# Redesigning a nanobody against a bacterial DUF1858 protein

The target was a bacterial DUF1858 domain-containing protein: MQEPGETQPETSGTNKVNITKEMTTGEVTEKYPATREVFSKHFGKSCFDCPAFGTEDVNLACMMHNTDVEMFVSELIEAAQKELDSKAS

The starting binder was this nanobody, numbered sequentially rather than by an antibody scheme: QVQLQESGGGLVQPGGSLRLSCAASGSIPKFNLMGWYRQDPGKGRELVALINIYGYTRYAGSVKGRFTISRDNAKNTVYLEMSSLKPEDTAVYYCNAVARESGGSYEEFWGQGTQVTVSS

A model of the two together, with the target as the first chain:
């Protein structure tokens, strides 16, 4: 799997999703539109009606919605990666 | 540094009301989020209510319509007005506040808790 002294998996390295809990909800959904379904699933569809949506980071939004941030970021990455993989095919 | 002090807990009959207060003191930062959690003996701590710096609120389903969270930013104080209290609301209630550090992460602050007992 790994080469000595390097991080990493056997991926191609071209379709890399970059989502962290420090990114704003707006940055995440704008860069990776498929992540909107993850927000809707965990926060409810009405979360997009909140005037603060898009301006708070993912970490704070998860605190507000009593959602585990590591699980949530993992789901965001999965949705974004799925979308990128389907377009690259 | 920052201390959170709850008050207003006590013994009350079913159907009664209580108002919890939580005041911050010390080197008080700007709190992005304030809230209340509660814990039964032998169980995990559960969310009761949250209020963000803009005044938007979120409630646990079991308390919605009976409890009201509010905050006074000038006094750095968060309140929980509890009405129509039930025995199931018996718990230790903890004040929580969240502030952004200069390094970009968040720091959580917790009070020591105040007992609410609803019993006939």
């Amino acid at each position: 799997m790994q080469e000595p002294g390097e991080t990493q998996p056997e991926t191609s390295g071209t379709n890399k999703v970059n989502i962290t809990k420090e990114m704003t909800t707006g940055e995440v959904t704008e860069k990776y539109p498929a992540t909107r379904e993850v927000f809707s699933k965990h926060f409810g569809k009405s979360c997009f009606d909140c005037p603060a949506f898009g301006t708070e980071d993912v970490n704070l939004a998860c605190m507000m919605h009593n959602t585990d941030v590591e699980m949530f970021v993992s789901e965001l990455i999965e949705a974004a990666q799925k979308e990128l993989d389907s377009k690259a095919s | 540094q920052v201390q959170l002090q709850e008050s207003g807990g006590g013994l009350v009959q079913p159907g009664g009301s209580l108002r919890l207060s939580c005041a911050a003191s010390g080197s008080i930062p700007k709190f992005n989020l304030m809230g209340w959690y509660r814990q039964d003996p032998g169980k995990g701590r559960e969310l009761v209510a949250l209020i963000n710096i803009y005044g938007y609120t979120r409630y646990a389903g079991s308390v919605k319509g009976r409890f009201t969270i509010s905050r006074d930013n000038a006094k750095n104080t968060v309140y929980l007005e509890m009405s129509s209290l039930k025995p199931e609301d018996t718990a230790v209630y903890y004040c929580n506040a969240v502030a952004r550090e200069s390094g970009g992460s968040y720091e959580e602050f917790w009070g020591q808790g105040t007992q609410v007992t609803v019993s006939s």

All structures and outcomes here were computed, and none was confirmed by experiment.

## Step 1: Y56W, R58N, G103P

The starting nanobody could not be placed reliably on the target, so its Tyr56, Arg58 and Gly103 had no assignable contacts. Together, Y56W, R58N and G103P greatly improved predicted binding, and the variant became the parent sequence.

In the binder's CDR2 loop, Trp56 lay against target Asp49, Cys50 and Pro51, while Asn58 hydrogen-bonded to the backbone of target Met64. Pro103, in CDR3, only grazed target Glu22 and Asp57. A broad ring and a short polar side chain plausibly anchored CDR2, though no mutation was tested alone.

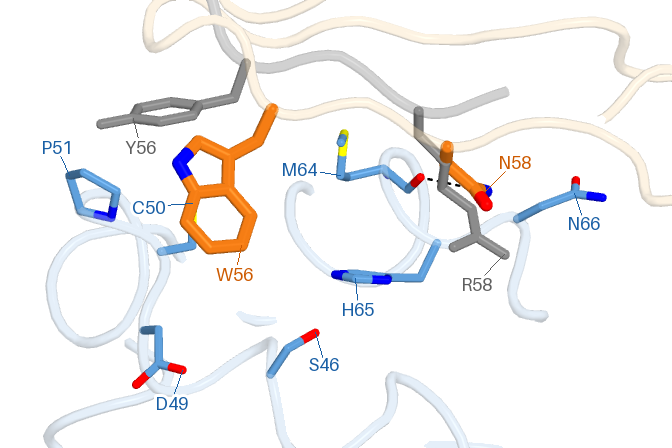
Y56W and R58N near target Asp49, Pro51 and Met64, with old side chains gray, new ones orange and target residues blue. Each close-up shows one of several predicted models, with close polar atoms joined by dashes; some don't hold up in repeat predictions, and the text doesn't count them.

## Step 2: Y54G, W56Y, N58R

Y54G removed a CDR2 ring resting on target Pro51 and Ala52, while W56Y and N58R restored the original residues beside target Pro51 and Met64. Edited this way, the binder was predicted to bind far less strongly. It had no reliable placement, suggesting that these CDR2 side chains collectively held it in position.

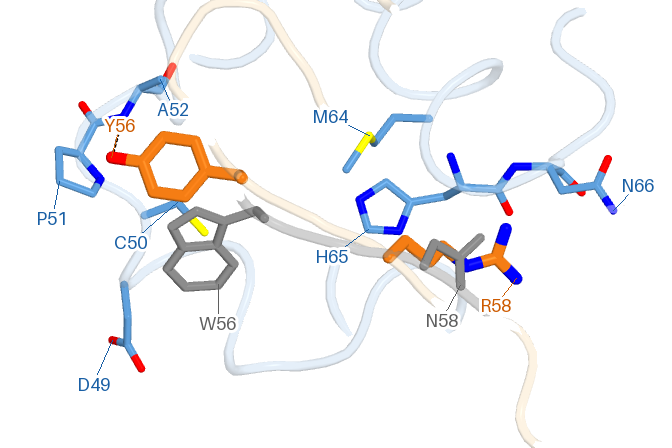
W56Y and N58R beside target Asp49, Pro51 and Met64.

## Step 3: L50W, G104Y, Y106N

Binder Leu50 touched target Met64. In CDR3, the Gly104 backbone hydrogen-bonded to target Asp57 and Asn59, and Tyr106 hydrogen-bonded to that aspartate while covering target Asn59, Leu60 and Met63. The L50W, G104Y, Y106N variant was predicted to bind much less tightly than the parent sequence. No convincing complex emerged, perhaps because bulk was added at close contacts while a useful ring was lost.

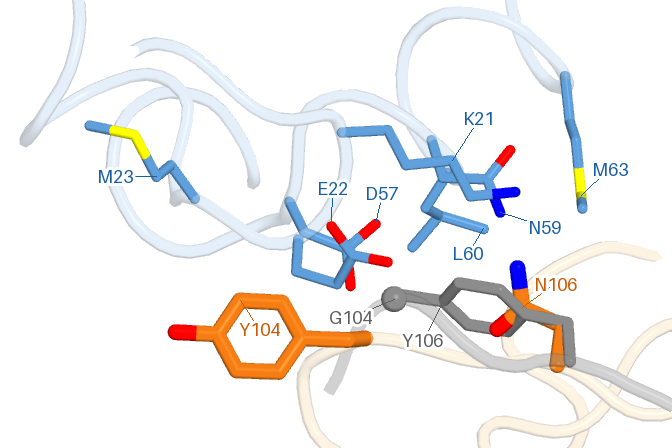
Y106N and G104Y laid onto the parent pose, near target Asp57, Asn59 and Leu60.

## Step 4: N52M, Y54D, N58Q

Binder Asn52 brushed target Cys50, Ala52 and Met64, while Tyr54 covered target Pro51 and Asn58 held the target backbone. The N52M, Y54D, N58Q variant showed far poorer predicted binding. Its position was uncertain, but a charged aspartate probably suited the nonpolar proline and alanine patch badly.

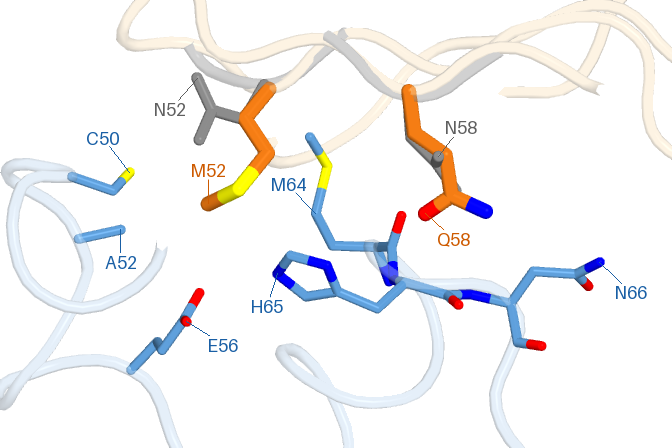
N58Q and N52M laid onto the parent pose, near target Ala52 and Met64.

## Step 5: L33Y, N52W, Y106R

Leu33, in the binder's CDR1, nestled against target Leu60, Met63 and Met64, a helical patch that Tyr106 shared and Asn52 skimmed. Introducing L33Y, N52W and Y106R severely impaired predicted binding. No dependable arrangement was found; the larger rings may have crowded the helix.

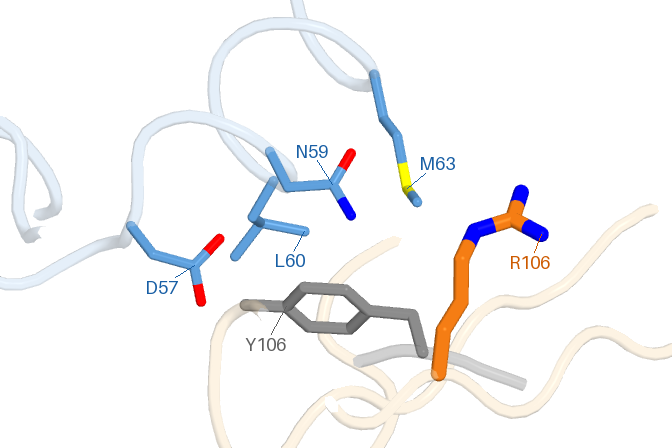
Y106R laid onto the parent pose, beside target Asp57, Leu60 and Met63.

## Step 6: L50V, S102R, E108Q

Binder Leu50 leaned on target Met64, whereas Ser102 and Glu108 in CDR3 made no consistent contact. With L50V, S102R and E108Q, the binder was predicted to bind more strongly, and this became the parent sequence.

Val50 kept the methionine contact, Gln108 just reached target Met63, and Arg102 found no regular partner. These contacts hardly explain the gain. A better fit for valine, or a more positive charge facing an acidic target, might have contributed.

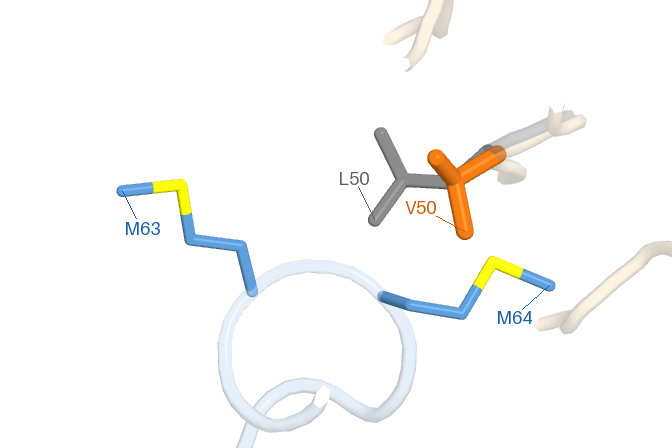
L50V beside target Met63 and Met64.

## Step 7: V50L, W56Y, Q108E

V50L and Q108E reversed two recent mutations beside target Met64 and Met63, and W56Y shrank the ring covering target Asp49 to Pro51. This variant was predicted to bind less tightly than the parent sequence.

Leu50 and Tyr56 kept their packing partners, and Tyr56 added a hydrogen bond to the target's Asp49 backbone, but Glu108 lost touch. The extra bond apparently did not offset the smaller ring, the reversions, or both.

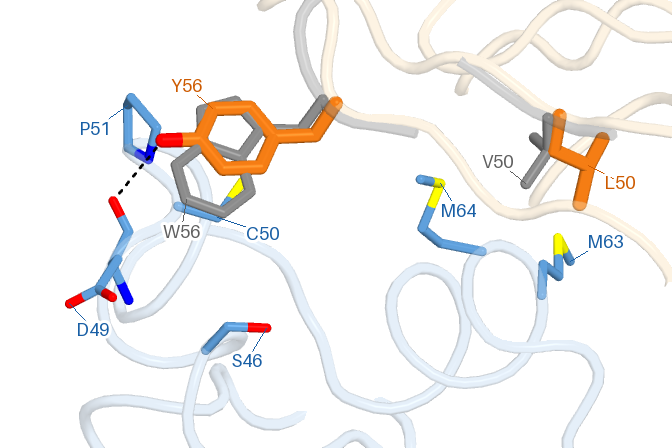
W56Y and V50L near target Asp49, Pro51 and Met64.

## Step 8: N58L, G104K, Y106G

Binder Asn58, Gly104 and Tyr106 supplied hydrogen bonds to target Met64, Asp57 and Asn59. The N58L, G104K, Y106G variant showed much poorer computed binding and no trustworthy placement. Leucine's side chain cannot hydrogen-bond and glycine has no ring to pack, so both loops probably lost anchors.

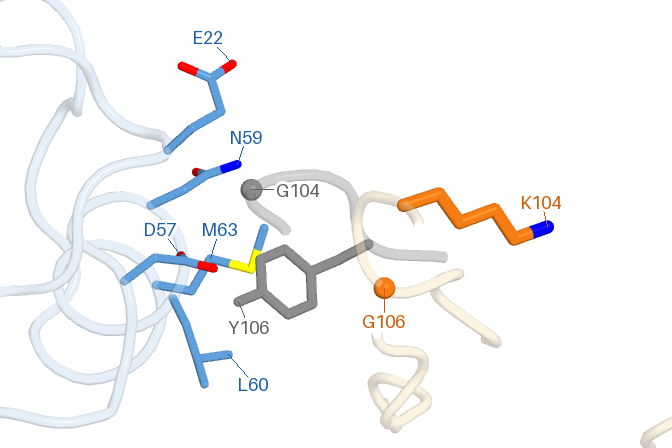
Y106G and G104K laid onto the parent pose, near target Asp57, Asn59 and Leu60.

## Step 9: N52F, N58Y, Y106M

Binder Asn52 and Asn58 sat by target Met64, and Tyr106 stretched from target Asp57 to Met63. When introduced, N52F, N58Y and Y106M sharply weakened predicted binding. The complex was unresolved. The new CDR2 rings may have been too large, and methionine lacks tyrosine's flat face and hydroxyl.

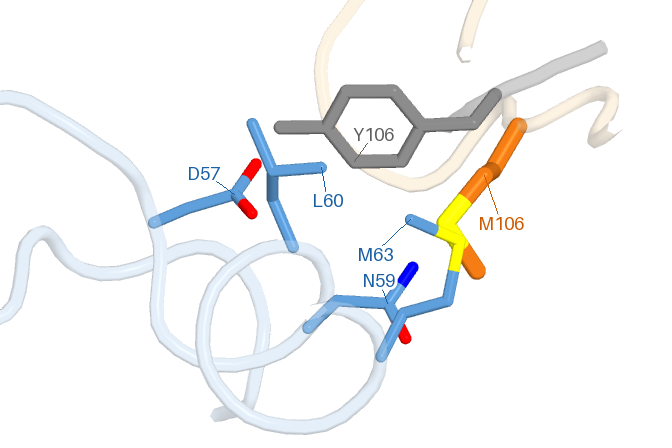
Y106M beside target Asp57, Asn59, Leu60 and Met63.

## Step 10: W56Y, G104H, Y106R

Binder Trp56 covered target Asp49 to Pro51, while Gly104 and Tyr106 both held target Asp57. Given W56Y, G104H and Y106R, the binder was expected to bind far less strongly.

Arg106 formed a salt bridge with target Asp57 but abandoned the helix, although binder Val98 now packed against target Leu60. His104 only skimmed target Glu22, Thr24 and Glu27, and Tyr56 lost target Asp49. The charge pair seemingly could not replace the lost packing and backbone bonds.

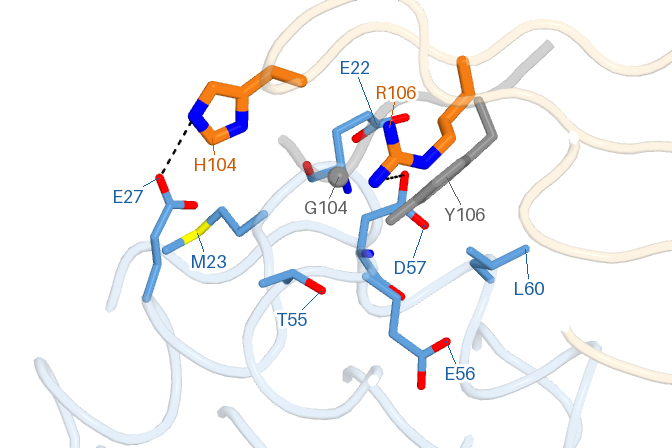
Y106R and G104H near target Glu22 and Asp57, with the old binder laid onto the new pose.

## Step 11: L33I, Y54F, N58Q

Binder Leu33 lay on the target helix, Tyr54 on target Pro51 and Ala52, and Asn58 bonded to target Met64. The L33I, Y54F, N58Q variant was modelled as binding less tightly than the parent sequence.

Ile33 and Phe54 retained their partners. Gln58, joined by Asn52, packed against target Met64, but the backbone bond vanished. Glutamine's extra carbon may have misplaced its amide.

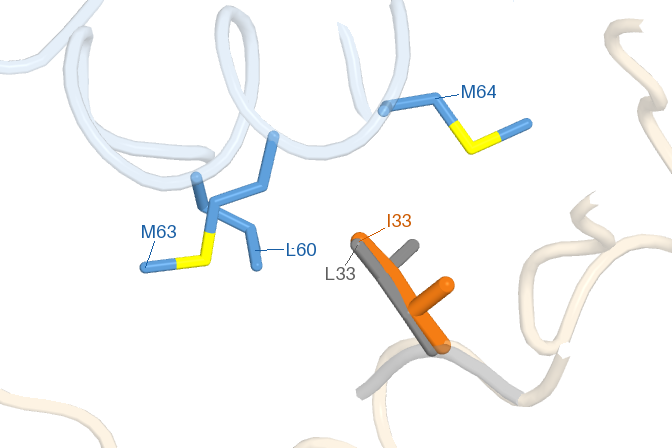
L33I beside target Leu60, Met63 and Met64.

## Step 12: T57V, N58S, G104S

Binder Thr57 grazed target Met64, Asn58 bonded to its backbone, and Gly104 bonded to target Asp57 and Asn59. The T57V, N58S, G104S variant showed poorer predicted binding.

Ser104 still hydrogen-bonded to both partners and also met target Glu22, Val57 remained marginal, and Asn52 settled against target Met64. Ser58 only brushed target Met64 and His65, so it was probably too short to make the backbone bond.

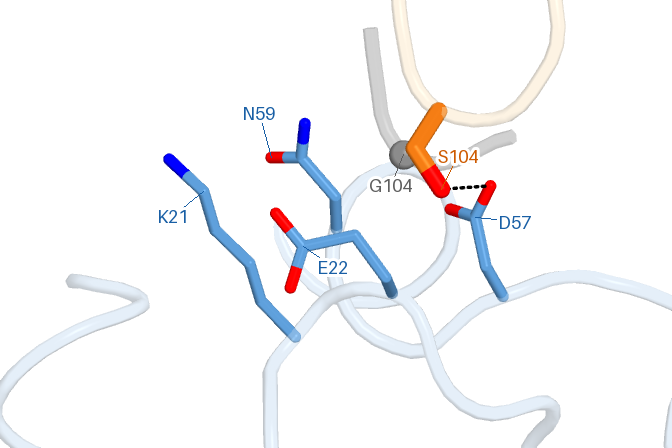
G104S near target Glu22, Asp57 and Asn59.

## Step 13: V50L, N52D, W56Y

Binder Val50 rested on target Met64, Asn52 skimmed it, and Trp56 covered target Asp49 to Pro51. Introducing V50L, N52D and W56Y impaired predicted binding. Leu50 kept its partner and Asp52 stayed peripheral, but Tyr56 lost target Asp49. As in step 7, this suggested a preference for Val50, Trp56 or both.

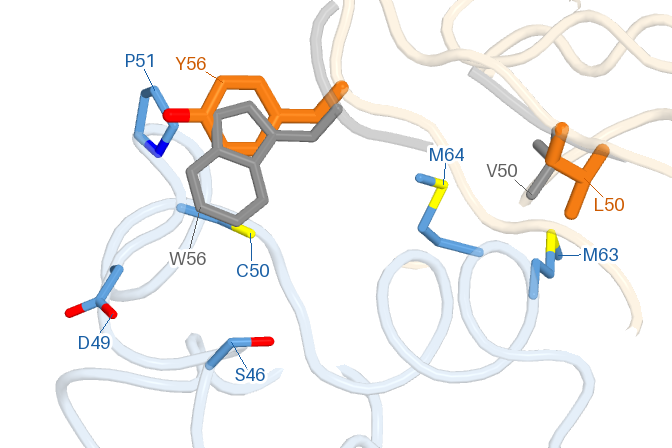
W56Y and V50L beside target Asp49, Cys50, Pro51 and Met64.

## Step 14: Y54K, P103F, Q108R

Binder Tyr54 covered target Pro51 and Ala52, Pro103 grazed target Glu22 and Asp57, and Gln108 grazed target Met63. Carrying Y54K, P103F and Q108R, the binder was predicted to bind much less strongly. It could not be positioned reliably. Lysine may have suited the nonpolar patch poorly, and removing proline may have loosened CDR3.

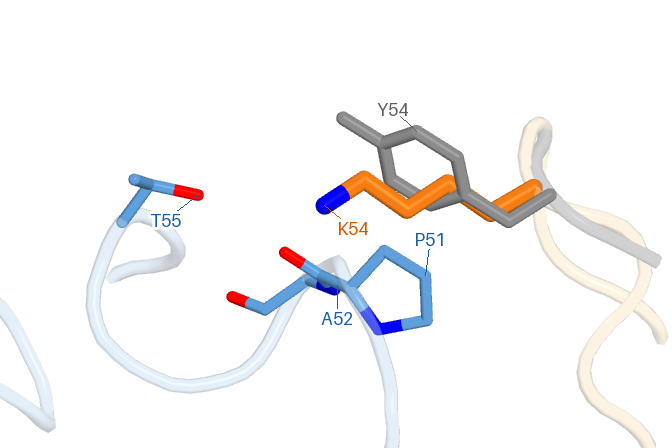
Y54K laid onto the parent pose, beside target Pro51, Ala52 and Thr55.

## Step 15: L33G, N52Y, N58F

Binder Leu33, Asn52 and Asn58 all bordered target Met64. The L33G, N52Y, N58F variant was predicted to bind far less tightly than the parent sequence. No credible complex formed, plausibly because helix packing and a hydrogen-bonding group were removed while bulky rings crowded CDR2.

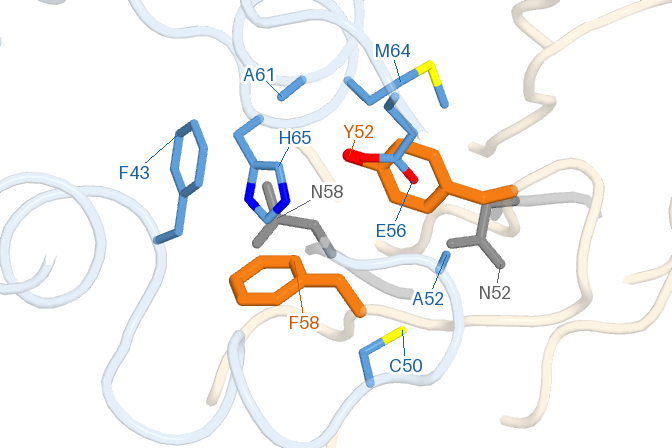
N52Y and N58F near target Cys50, Ala52 and Met64.

## Step 16: L33V, V50T, N52S

Binder Leu33 spanned target Leu60, Met63 and Met64, with Val50 and, lightly, Asn52 also touching that last methionine. The L33V, V50T, N52S variant showed poorer computed binding.

The binder shifted. Thr50 hydrogen-bonded to the target's Met64 backbone and Ser52 to target Glu56, but Val33 lost target Met63. Tyr54 traded target Pro51 and Ala52 for Thr55, and Trp56 traded target Asp49 for Phe43 and Phe53. Smaller side chains perhaps let it slide into a less favorable fit.

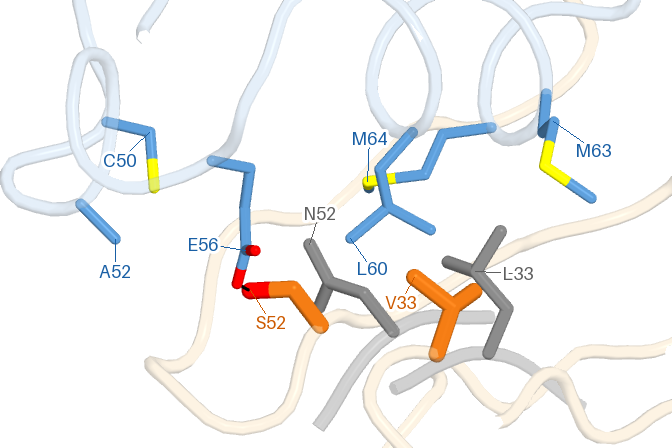
L33V and N52S near target Glu56, Leu60, Met63 and Met64.

## Step 17: L33F, G104N, Y106W

Binder Leu33 and Tyr106 shared target Leu60 and Met63, and Gly104 bonded to target Asp57 and Asn59. Together, L33F, G104N and Y106W greatly impaired predicted binding. With all three enlarged, no reliable placement remained, suggesting little spare room along this helix.

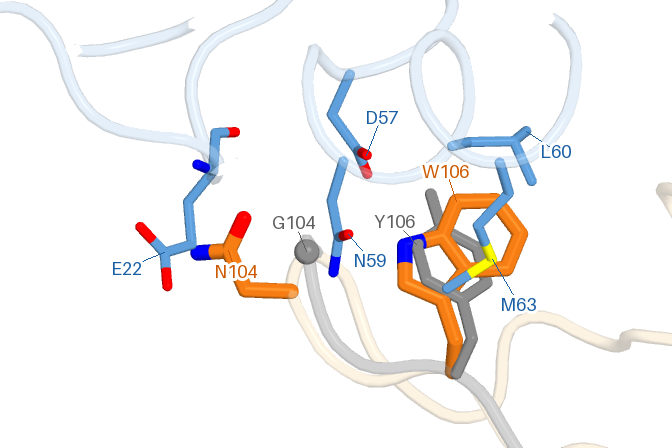
Y106W and G104N laid onto the parent pose, near target Asp57, Asn59 and Met63.

## Step 18: N52K, Y54F, G104A

Binder Asn52 and Tyr54 adjoined target Ala52, while the Gly104 backbone held target Asp57 and Asn59. With N52K, Y54F and G104A, the binder was expected to bind far less strongly. Its position was uncertain. Because Phe54 and a small residue at 104 had each allowed a defined complex earlier, the long, charged Lys52 was the likeliest cause, though unproven.

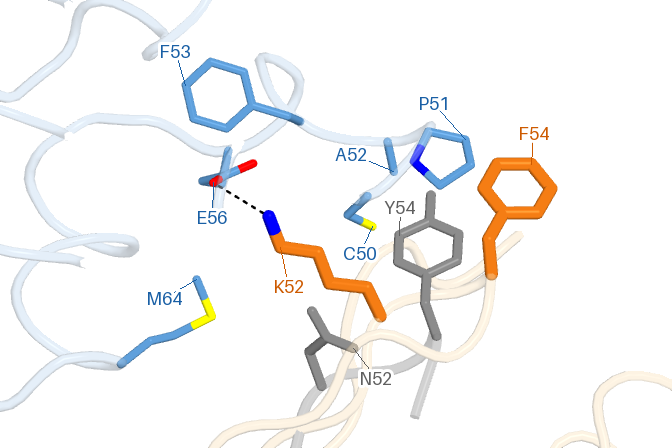
N52K and Y54F near target Pro51, Ala52 and Met64.

## Step 19: V98P, A99Q, E101I

In the binder's CDR3, Val98 lightly touched target Leu60 and Met63, while Ala99 and Glu101 had no lasting contacts. The V98P, A99Q, E101I variant was predicted to bind more tightly than the parent sequence, and all three mutations were kept.

Pro98 packed against target Met63, whereas Gln99 and Ile101 gained no steady partners. Proline may have improved the fit and stiffened the loop, but losing a negative charge could also have helped.

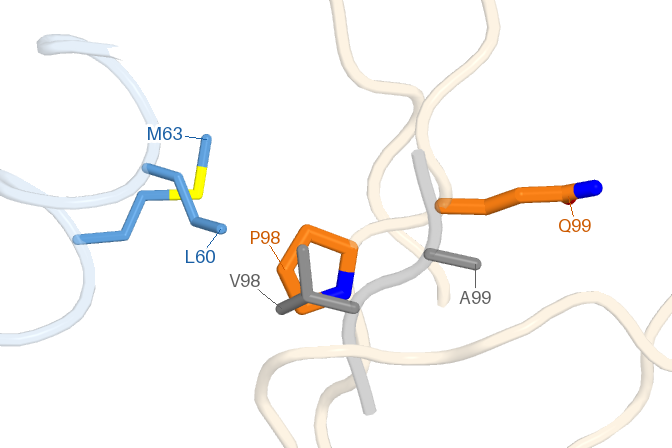
V98P and A99Q near target Leu60 and Met63.

## What this target wants from a binder

The best design combined steps 1, 6 and 19 and was predicted to bind far better than the start: QVQLQESGGGLVQPGGSLRLSCAASGSIPKFNLMGWYRQDPGKGRELVAVINIYGWTNYAGSVKGRFTISRDNAKNTVYLEMSSLKPEDTAVYYCNAPQRIRPGSYEQFWGQGTQVTVSS

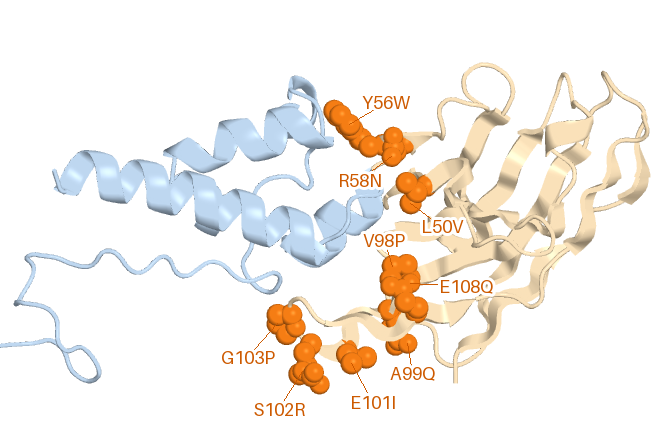
The final complex, with the target pale blue, the binder pale orange and side chains differing from the start as orange spheres.

The predictions favored close nonpolar packing on the target's Leu60, Met63 and Met64, supplied by binder Leu33, Val50, Pro98 and Tyr106. Binder Asn32 also touched target Leu60, and framework Leu47 met target Asn66. Over the target loop from Asp49 to Ala52, they favored the aromatic faces of binder Tyr54 and Trp56.

The preferred hydrogen bonds appeared to depend on precise reach: asparagine at binder position 58 for the target's Met64 backbone, glycine at 104 for target Asp57 and Asn59, and tyrosine at 106 for target Asp57.

The predictions disfavored variants with bulky residues at binder positions 33, 50, 52 or 104, a charge at 54, or any replacement of Trp56, Asn58 or Tyr106, even when a new hydrogen bond or salt bridge appeared. Because mutations always came in groups, each positional preference remains an inference.